# Reading substitutions in a minibinder against the CFAP65 MSP domain

The target is the MSP domain of cilia- and flagella-associated protein 65 (CFAP65) from Chlamydomonas reinhardtii: FLHSNPEFGPKVELSSRAVAFPPCRPGERVHQTLLIANSGDTPVAFSFGAAGAALGPLFSAKPAAGVVPPQGHVLVALRFAPTDTRPAAANALVTFNGVASNAVSVSLRGAAHTPRLTTDLP

The starting design is a 70-residue minibinder: MIERHRVNIPEAEAKLLRAGKTLTIYLDDDVPVEIKASDVEGIPPSIVPEGAYELRRERDSRTATLELLQ

Co-folded model of the target and the binder:
């Protein structure tokens, strides 16, 4: 199948393109679900980590690749696992059927907090 | 042994749960967890909200109990 026209891309939809992880502590991890829905009649392959985009060391996606059945969905667990309290950000690029022109970017943001240690207060 | 995981479920996924769909999620291992609205404690399936959940599963179980944290 030759598909040179971007208007013929797969009929997929993501539940969000901007993910803000709930706060956690350094050394903890929190998951955020991301739904990939396929409203078309053919299976659609997806993959994270397309060229130019990286999840970085603090974020991950599981599964990182798979197939969304026709008229179905796949749930991806995005994970934030901070090592310090600095804010973290990444842009995950999700490609469909190996076609970069149909890729969708998902922004990931998170920050860890350390409980306040009140050594100089009552 | 019960494993505990923090999972945030946004509105689109909550809608699927309220519609009676089963969501399959992989957390830290390769054993899938199947989530239904009836797995959410204390909330009728038809009104399960989006939000942050604690997911509790027994070792080697494909099922879990979910507690809304807010």
């Amino acid at each position: 199948f030759l598909h040179s026209n971007p208007e013929f891309g797969p009929k997929v939809e993501l539940s969000s393109r901007a993910v803000a992880f709930p706060p956690c502590r350094p050394g903890e991890r929190v998951h955020q679900t991301l739904l990939i829905a396929n409203s078309g009649d053919t299976p659609v392959a997806f993959s994270f980590g397309a060229a130019g985009a990286a999840l970085g060391p603090l974020f991950s996606a599981k599964p990182a690749a798979g197939v969304v059945p026709p008229q179905g969905h796949v749930l991806v667990a995005l994970r934030f696992a901070p090592t310090d309290t600095r804010p973290a950000a990444a842009n995950a690029l999700v490609t469909f059927n190996g076609v970069a022109s149909n890729a969708v970017s998902v922004s990931l943001r998170g920050a860890a907090h350390t409980p306040r240690l009140t050594t100089d207060l009552p | 042994m019960i494993e505990r995981h923090r999972v945030n479920i946004p509105e689109a996924e909550a809608k699927l749960l309220r519609a009676g769909k089963t969501l399959t999620i992989y957390l830290d291992d390769d054993v899938p967890v199947e989530i239904k609205a009836s797995d959410v404690e204390g909330i009728p399936p038809s009104i399960v909200p989006e939000g942050a959940y604690e997911l509790r599963r027994e070792r080697d179980s494909r099922t879990a109990t979910l507690e809304l944290l807010q």

The site spans target strands that include Val30 to Leu35 and His73 to Arg79, along with Lys62 and nearby loops. The binder's first strand pairs with the backbone of target His31 and Thr33, and its first helix rests against target Leu35. Its second strand covers target Leu75 and Ala77, and the following loop reaches the target's positively charged Arg29, Lys62 and Arg79.

All structures and outcomes here are computed predictions, not measurements. Each design is made from the current lead, the best sequence so far, and compared with it.

## The paired strand, the helix and the loop

Are N8T and T22Q together predicted to make the starting binder stickier to the target?

Result: No, about equally sticky. On the first strand, binder Thr8 lacks Asn8's hydrogen bond to target Gln32 and its contact with target Pro22, but keeps the backbone pairing, which may be why the change is tolerated. Binder position 22, in a loop, only grazes target His73 with either side chain. The starting design stays the current lead.

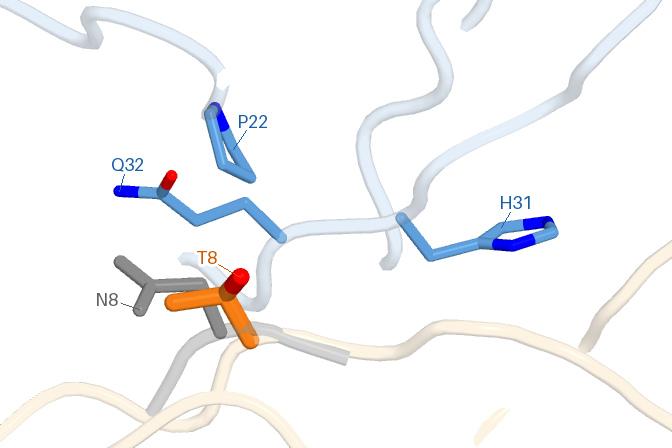
N8T, with the old side chain in gray, the new one in orange, and target Pro22, His31 and Gln32 in blue. Each close-up shows one of several predicted models, with close polar atoms joined by dashes; the description keeps to bonds found in a majority of the models.

Is the D29Y design expected to bind worse than the current lead?

Result: No, they are comparable, and the substitution is not kept. Whether aspartate or tyrosine, this binder loop residue hardly reaches target Lys62, so the ring appears to find little to rest on.

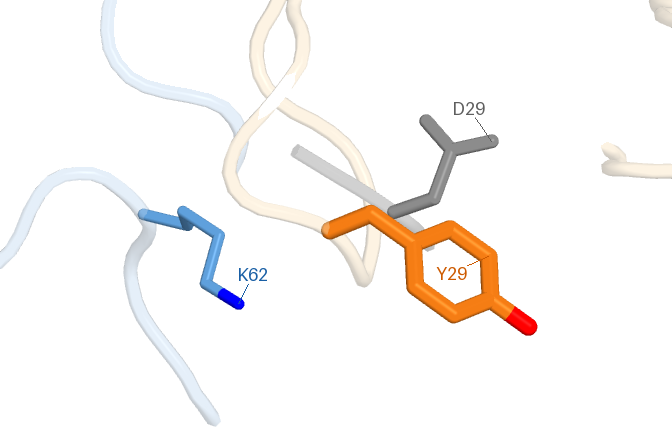
D29Y beside target Lys62.

Do E13S and L23Y amount to a gain in predicted affinity?

Result: No, it is about unchanged, and neither is kept. In the binder's helix, Glu13 hydrogen-bonds to target Thr33 and the backbone of Leu34 and Leu35, while binder Leu23, on the second strand, lies against target Leu75. The new design cannot be placed reliably on the target, so contacts cannot explain the tie.

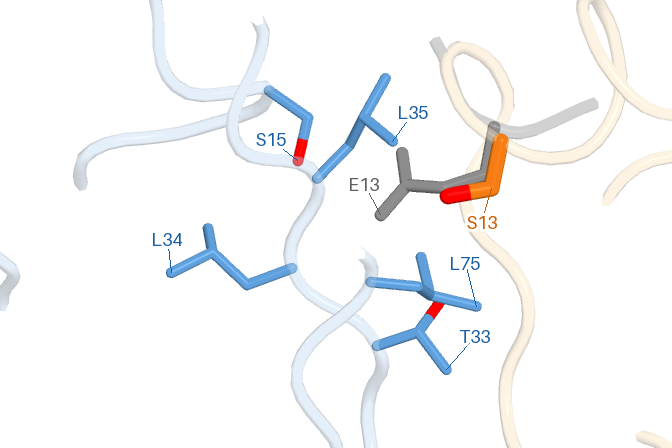
E13S with target Ser15, Thr33, Leu34, Leu35 and Leu75.

After L27F, does the modelled binder hold the target more or less avidly?

Result: Slightly more avidly, it seems, and this becomes the current lead. Both side chains at this binder loop position lean on target His31, and an aromatic ring may fit the histidine a little better. Nearby, binder Asp28 gains a backbone hydrogen bond to target Lys62, while binder Ile25 loses touch with target Ala77.

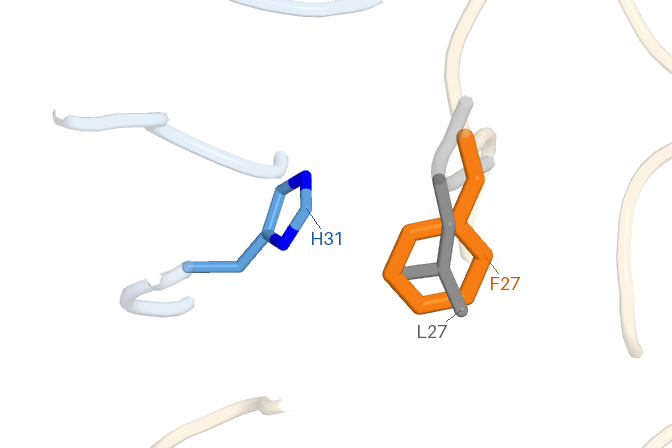
L27F next to target His31.

## Along the binder's first strand

Does R6L represent an improvement in predicted binding?

Result: No, a regression, so Arg6 stays. Binder Arg6 forms a salt bridge with target Glu28. Leucine keeps the backbone pairing with target His31 and touches target Val30, but carries no charge. A long, positive side chain plausibly suits this neighborhood better than a purely hydrophobic one.

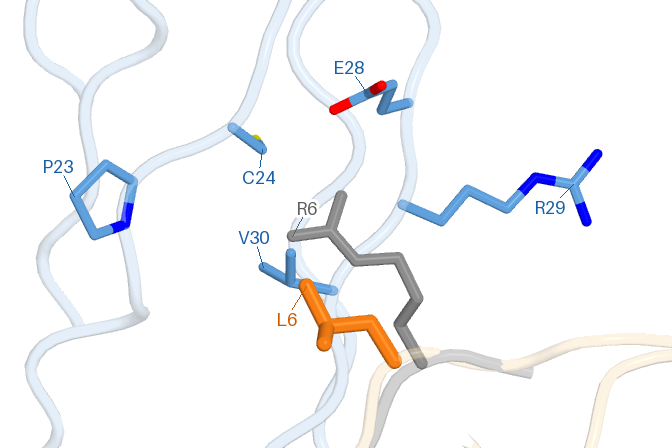
R6L among target Pro23, Cys24, Glu28, Arg29 and Val30.

Would you label R6K with F27L a gain, a loss or neutral for predicted binding?

Result: Neutral, and the current lead is unchanged. Binder Lys6 preserves the salt bridge to target Glu28 and adds contact with Val30, while binder Leu27 meets target His31 as the phenylalanine does. Each substitution conserves the basic chemistry of its position, which may account for the tie.

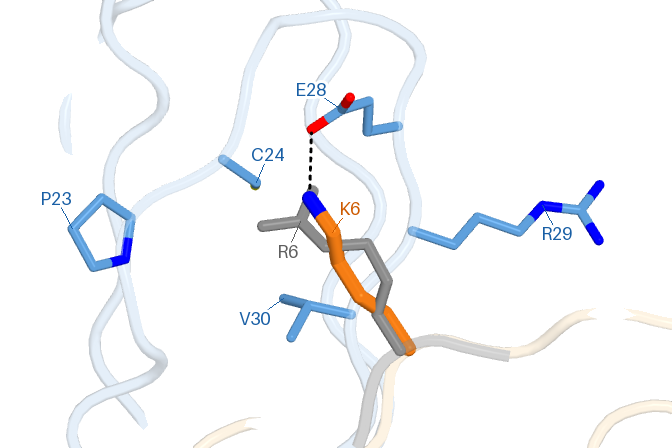
R6K with target Pro23, Cys24, Glu28, Arg29 and Val30.

Does pairing R6K with V7L make the modelled binder stickier?

Result: No, less sticky, and the pair is dropped. In the current lead, binder Val7 sits against target His31, next to the salt-bridging binder Arg6. The new design has no dependable bound structure. Since lysine is tolerated in the previous design, suspicion falls on Leu7, which lacks valine's strand-favoring branched shape, though it is not tested alone.

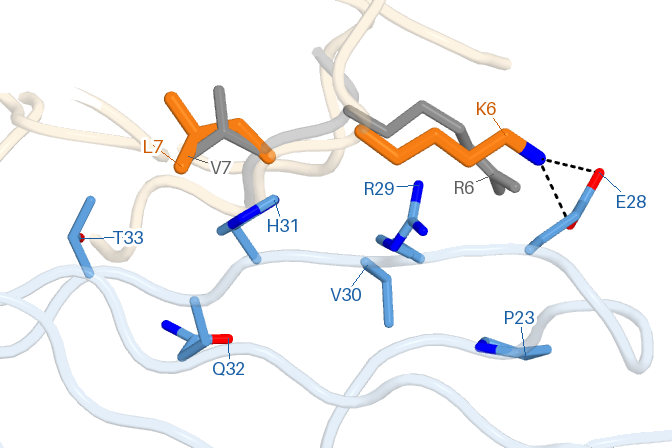
R6K and V7L with target Pro23 and the stretch from Glu28 to Thr33.

Is the design with R6K and P10G predicted to bind worse than the current lead?

Result: No, it is far better, and both substitutions are carried forward. Binder Pro10, in the loop after the first strand, only brushes target Gln32 and Thr33, whereas Gly10 makes a backbone hydrogen bond to Thr33. Binder Lys6 keeps the bridge to target Glu28, and new hydrogen bonds join binder Asn8 to target Gln32 and binder Glu13 to target Ser15.

Proline restricts the backbone and has no amide hydrogen to donate, so glycine may let this segment settle against the target strand. That is an inference, because the two substitutions arrive together.

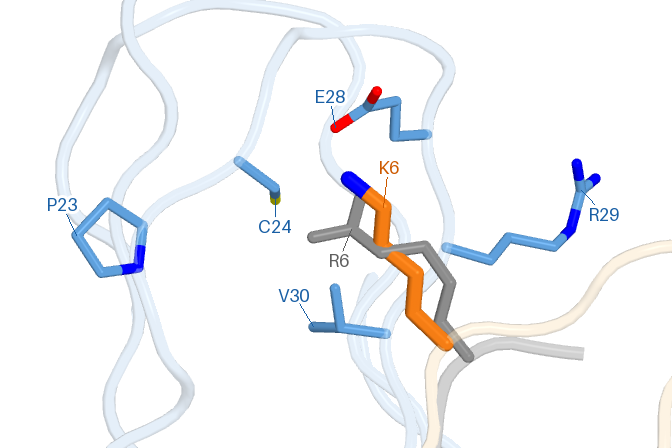
R6K near target Pro23, Cys24, Glu28, Arg29 and Val30.

Are V7L and N8R a gain-of-affinity pair?

Result: No, they probably reduce predicted affinity, and neither is kept. Binder Leu7 touches target Thr33 as well as His31. Binder Arg8 retains the strand pairing and reaches target Pro22, but gives up Asn8's hydrogen bonds to target Gln32. Those lost bonds could be the cost, as could Leu7, which also appears in an earlier weaker design.

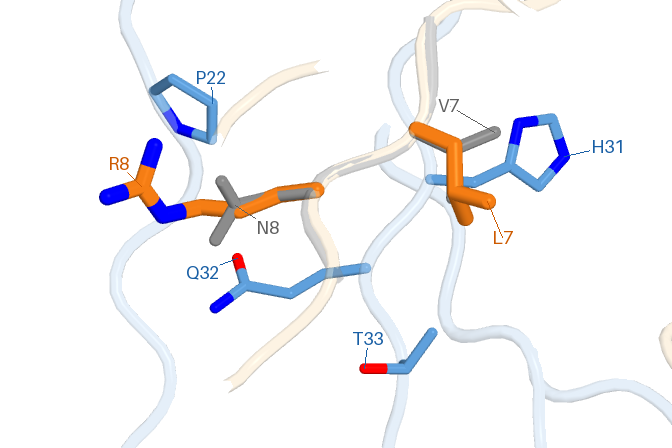
N8R and V7L with target Pro22, His31, Gln32 and Thr33.

## Around the paired strand: helix, loop and fourth strand

With L16H and F27G, is the binder expected to bind more or less avidly?

Result: Far less avidly, it seems, so the current lead stands. Binder Leu16, on the helix, nestles against target Leu35 and His73, and binder Phe27 covers target His31. No trustworthy complex emerges for the new design. Histidine is more polar than leucine and glycine has no side chain, so lost hydrophobic contact at either position is a reasonable guess.

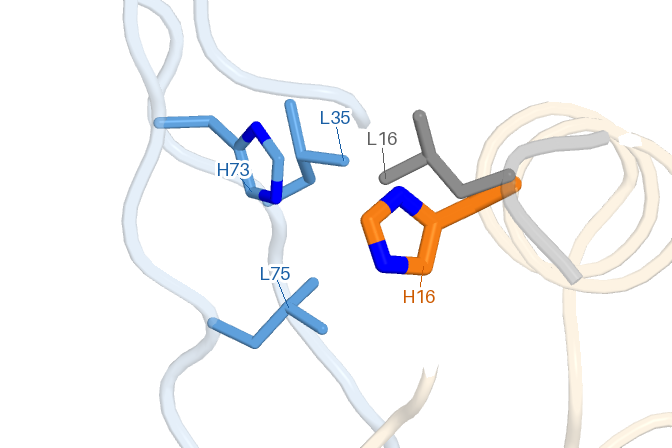
L16H with target Leu35, His73 and Leu75.

Do D29W and D30W improve computed binding?

Result: No, they are a large regression and are discarded. In the current lead's loop, Asp29 makes a backbone hydrogen bond to target Lys62, and binder Asp30 forms a salt bridge with that lysine. Where the new design would sit is uncertain. The tryptophans remove negative charge facing a positive patch and add considerable bulk, and either effect could hurt.

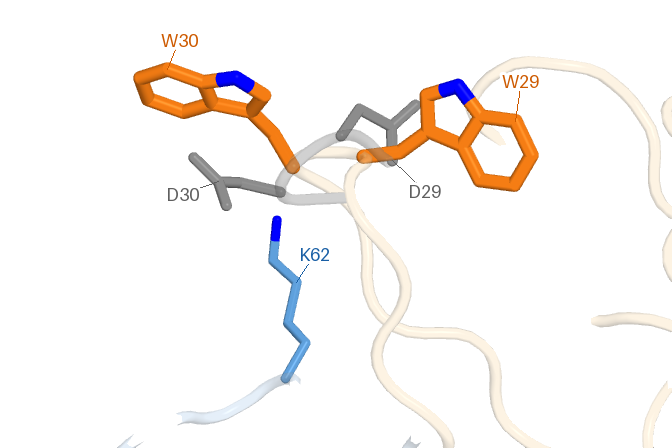
D29W and D30W beside target Lys62.

Is F27L with A52V a predicted gain, a loss or neutral?

Result: A gain, and this design becomes the current lead. On the binder's fourth strand, Ala52 has no consistent contact with the target, but the larger Val52 reaches target Pro22. Binder Leu27 still rests on target His31. Since leucine ranks slightly below phenylalanine in the earlier single substitution, the new hydrophobic contact at 52 is the likelier cause, though it is not isolated.

Binder Lys6 also trades its salt bridge with target Glu28 for a hydrogen bond to the backbone of target Pro23, so that bridge appears dispensable.

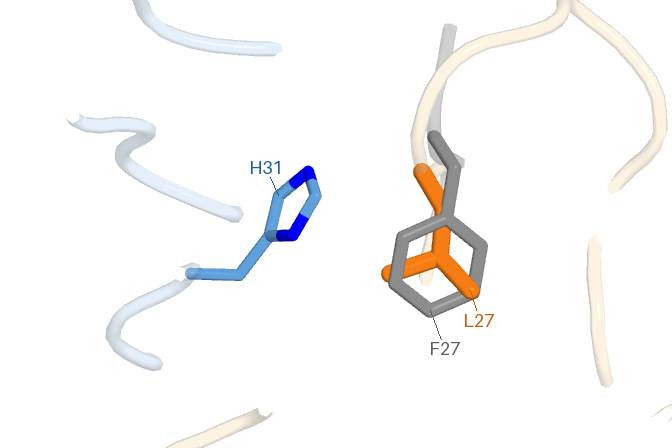
F27L next to target His31.

## Facing the target strand from Val30 to Leu35

Do E13M and L16S make the binder stickier in the prediction?

Result: No, far less sticky, and both are dropped. Binder Glu13 hydrogen-bonds to target Ser15, Thr33 and the backbone of Leu35, which a methionine side chain is poorly equipped to do. Serine is small and polar, a poor stand-in for binder Leu16 against target Leu35 and His73. With no reliable placement of this design, either helix substitution or both may be responsible.

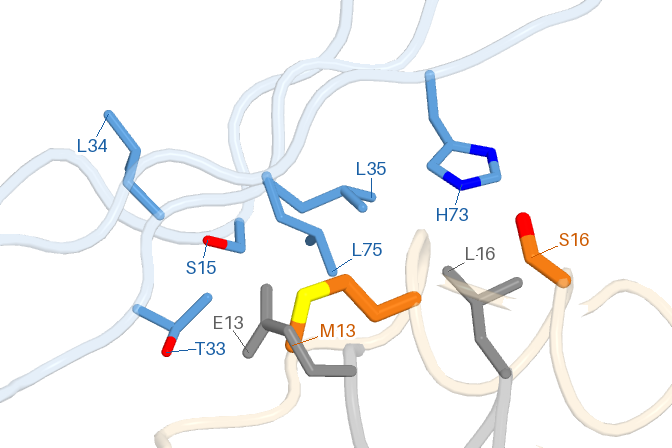
E13M and L16S with target Ser15, Thr33, Leu34, Leu35, His73 and Leu75.

Is the I9N design worse in predicted binding than the current lead?

Result: No, they are comparable, and Ile9 stays. This position on the binder's first strand only skims target Thr33 with either residue, which may explain why its polarity matters little. Elsewhere, some contacts come and others go, including the hydrogen bond from binder Gly10 to target Thr33.

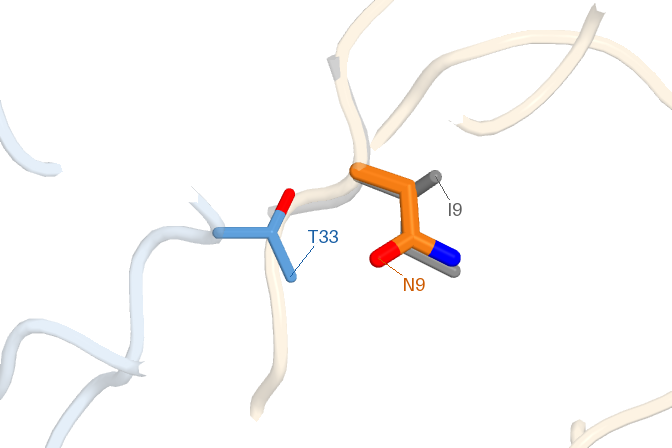
I9N beside target Thr33.

Is K6R a gain-of-affinity substitution?

Result: No, predicted affinity is essentially unchanged, and Lys6 stays. Binder Arg6 loses the hydrogen bond to target Pro23 but keeps the contact with Val30 and the backbone pairing with His31. The two positive residues look interchangeable here, which points to P10G as the main source of the earlier large gain.

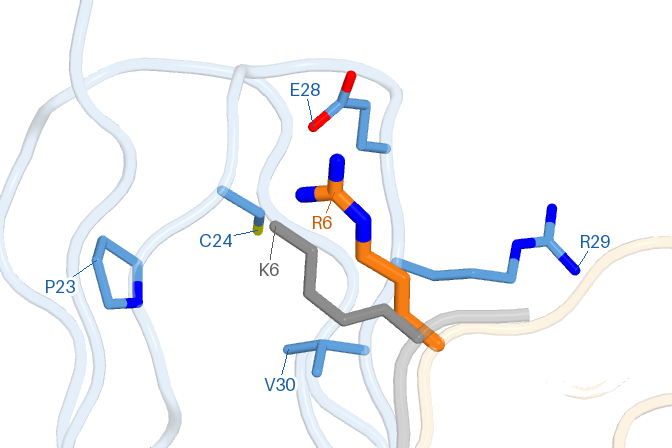
K6R with target Pro23, Cys24, Glu28, Arg29 and Val30.

## The whole interface

The best design overall differs from the start by R6K, P10G and A52V, and is predicted to bind far better, with a confidently modelled interface: MIERHKVNIGEAEAKLLRAGKTLTIYLDDDVPVEIKASDVEGIPPSIVPEGVYELRRERDSRTATLELLQ

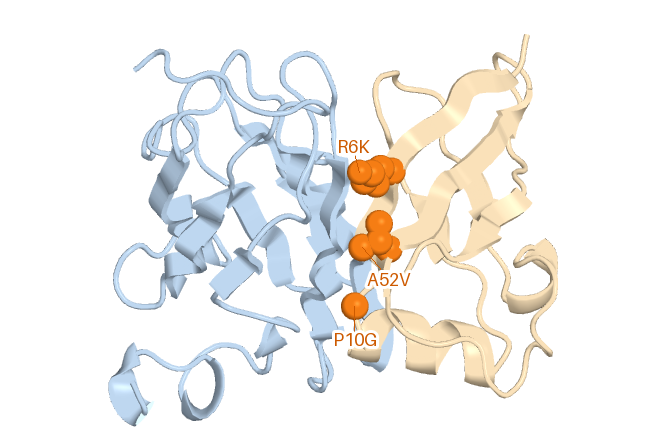
The whole final complex, with the target in pale blue, the binder in pale orange and the side chains that differ from the start as orange spheres.

The predictions favor a binder strand paired with the backbone of target His31 and Thr33. Along it, they favor lysine or arginine at position 6, probably valine at 7, and a compact polar residue such as asparagine at 8, with glycine rather than proline at 10.

Around that strand, the best design puts hydrophobic binder side chains on the target: Leu16 on Leu35 and His73, Leu23 and Ile25 on Leu75, Leu27 on His31 (where phenylalanine also serves), and Val52 on Pro22. Binder Glu13 supplies hydrogen bonds, although a design with serine there holds level. An acidic binder loop complements the target's positive patch, with Asp28 meeting target Arg29 and Arg79, and Asp30 meeting target Lys62.

The predictions argue against leucine at binder position 6, and probably at 7. They most strongly disfavor tryptophans at both 29 and 30, and a polar residue at 16 combined with either glycine at 27 or methionine at 13.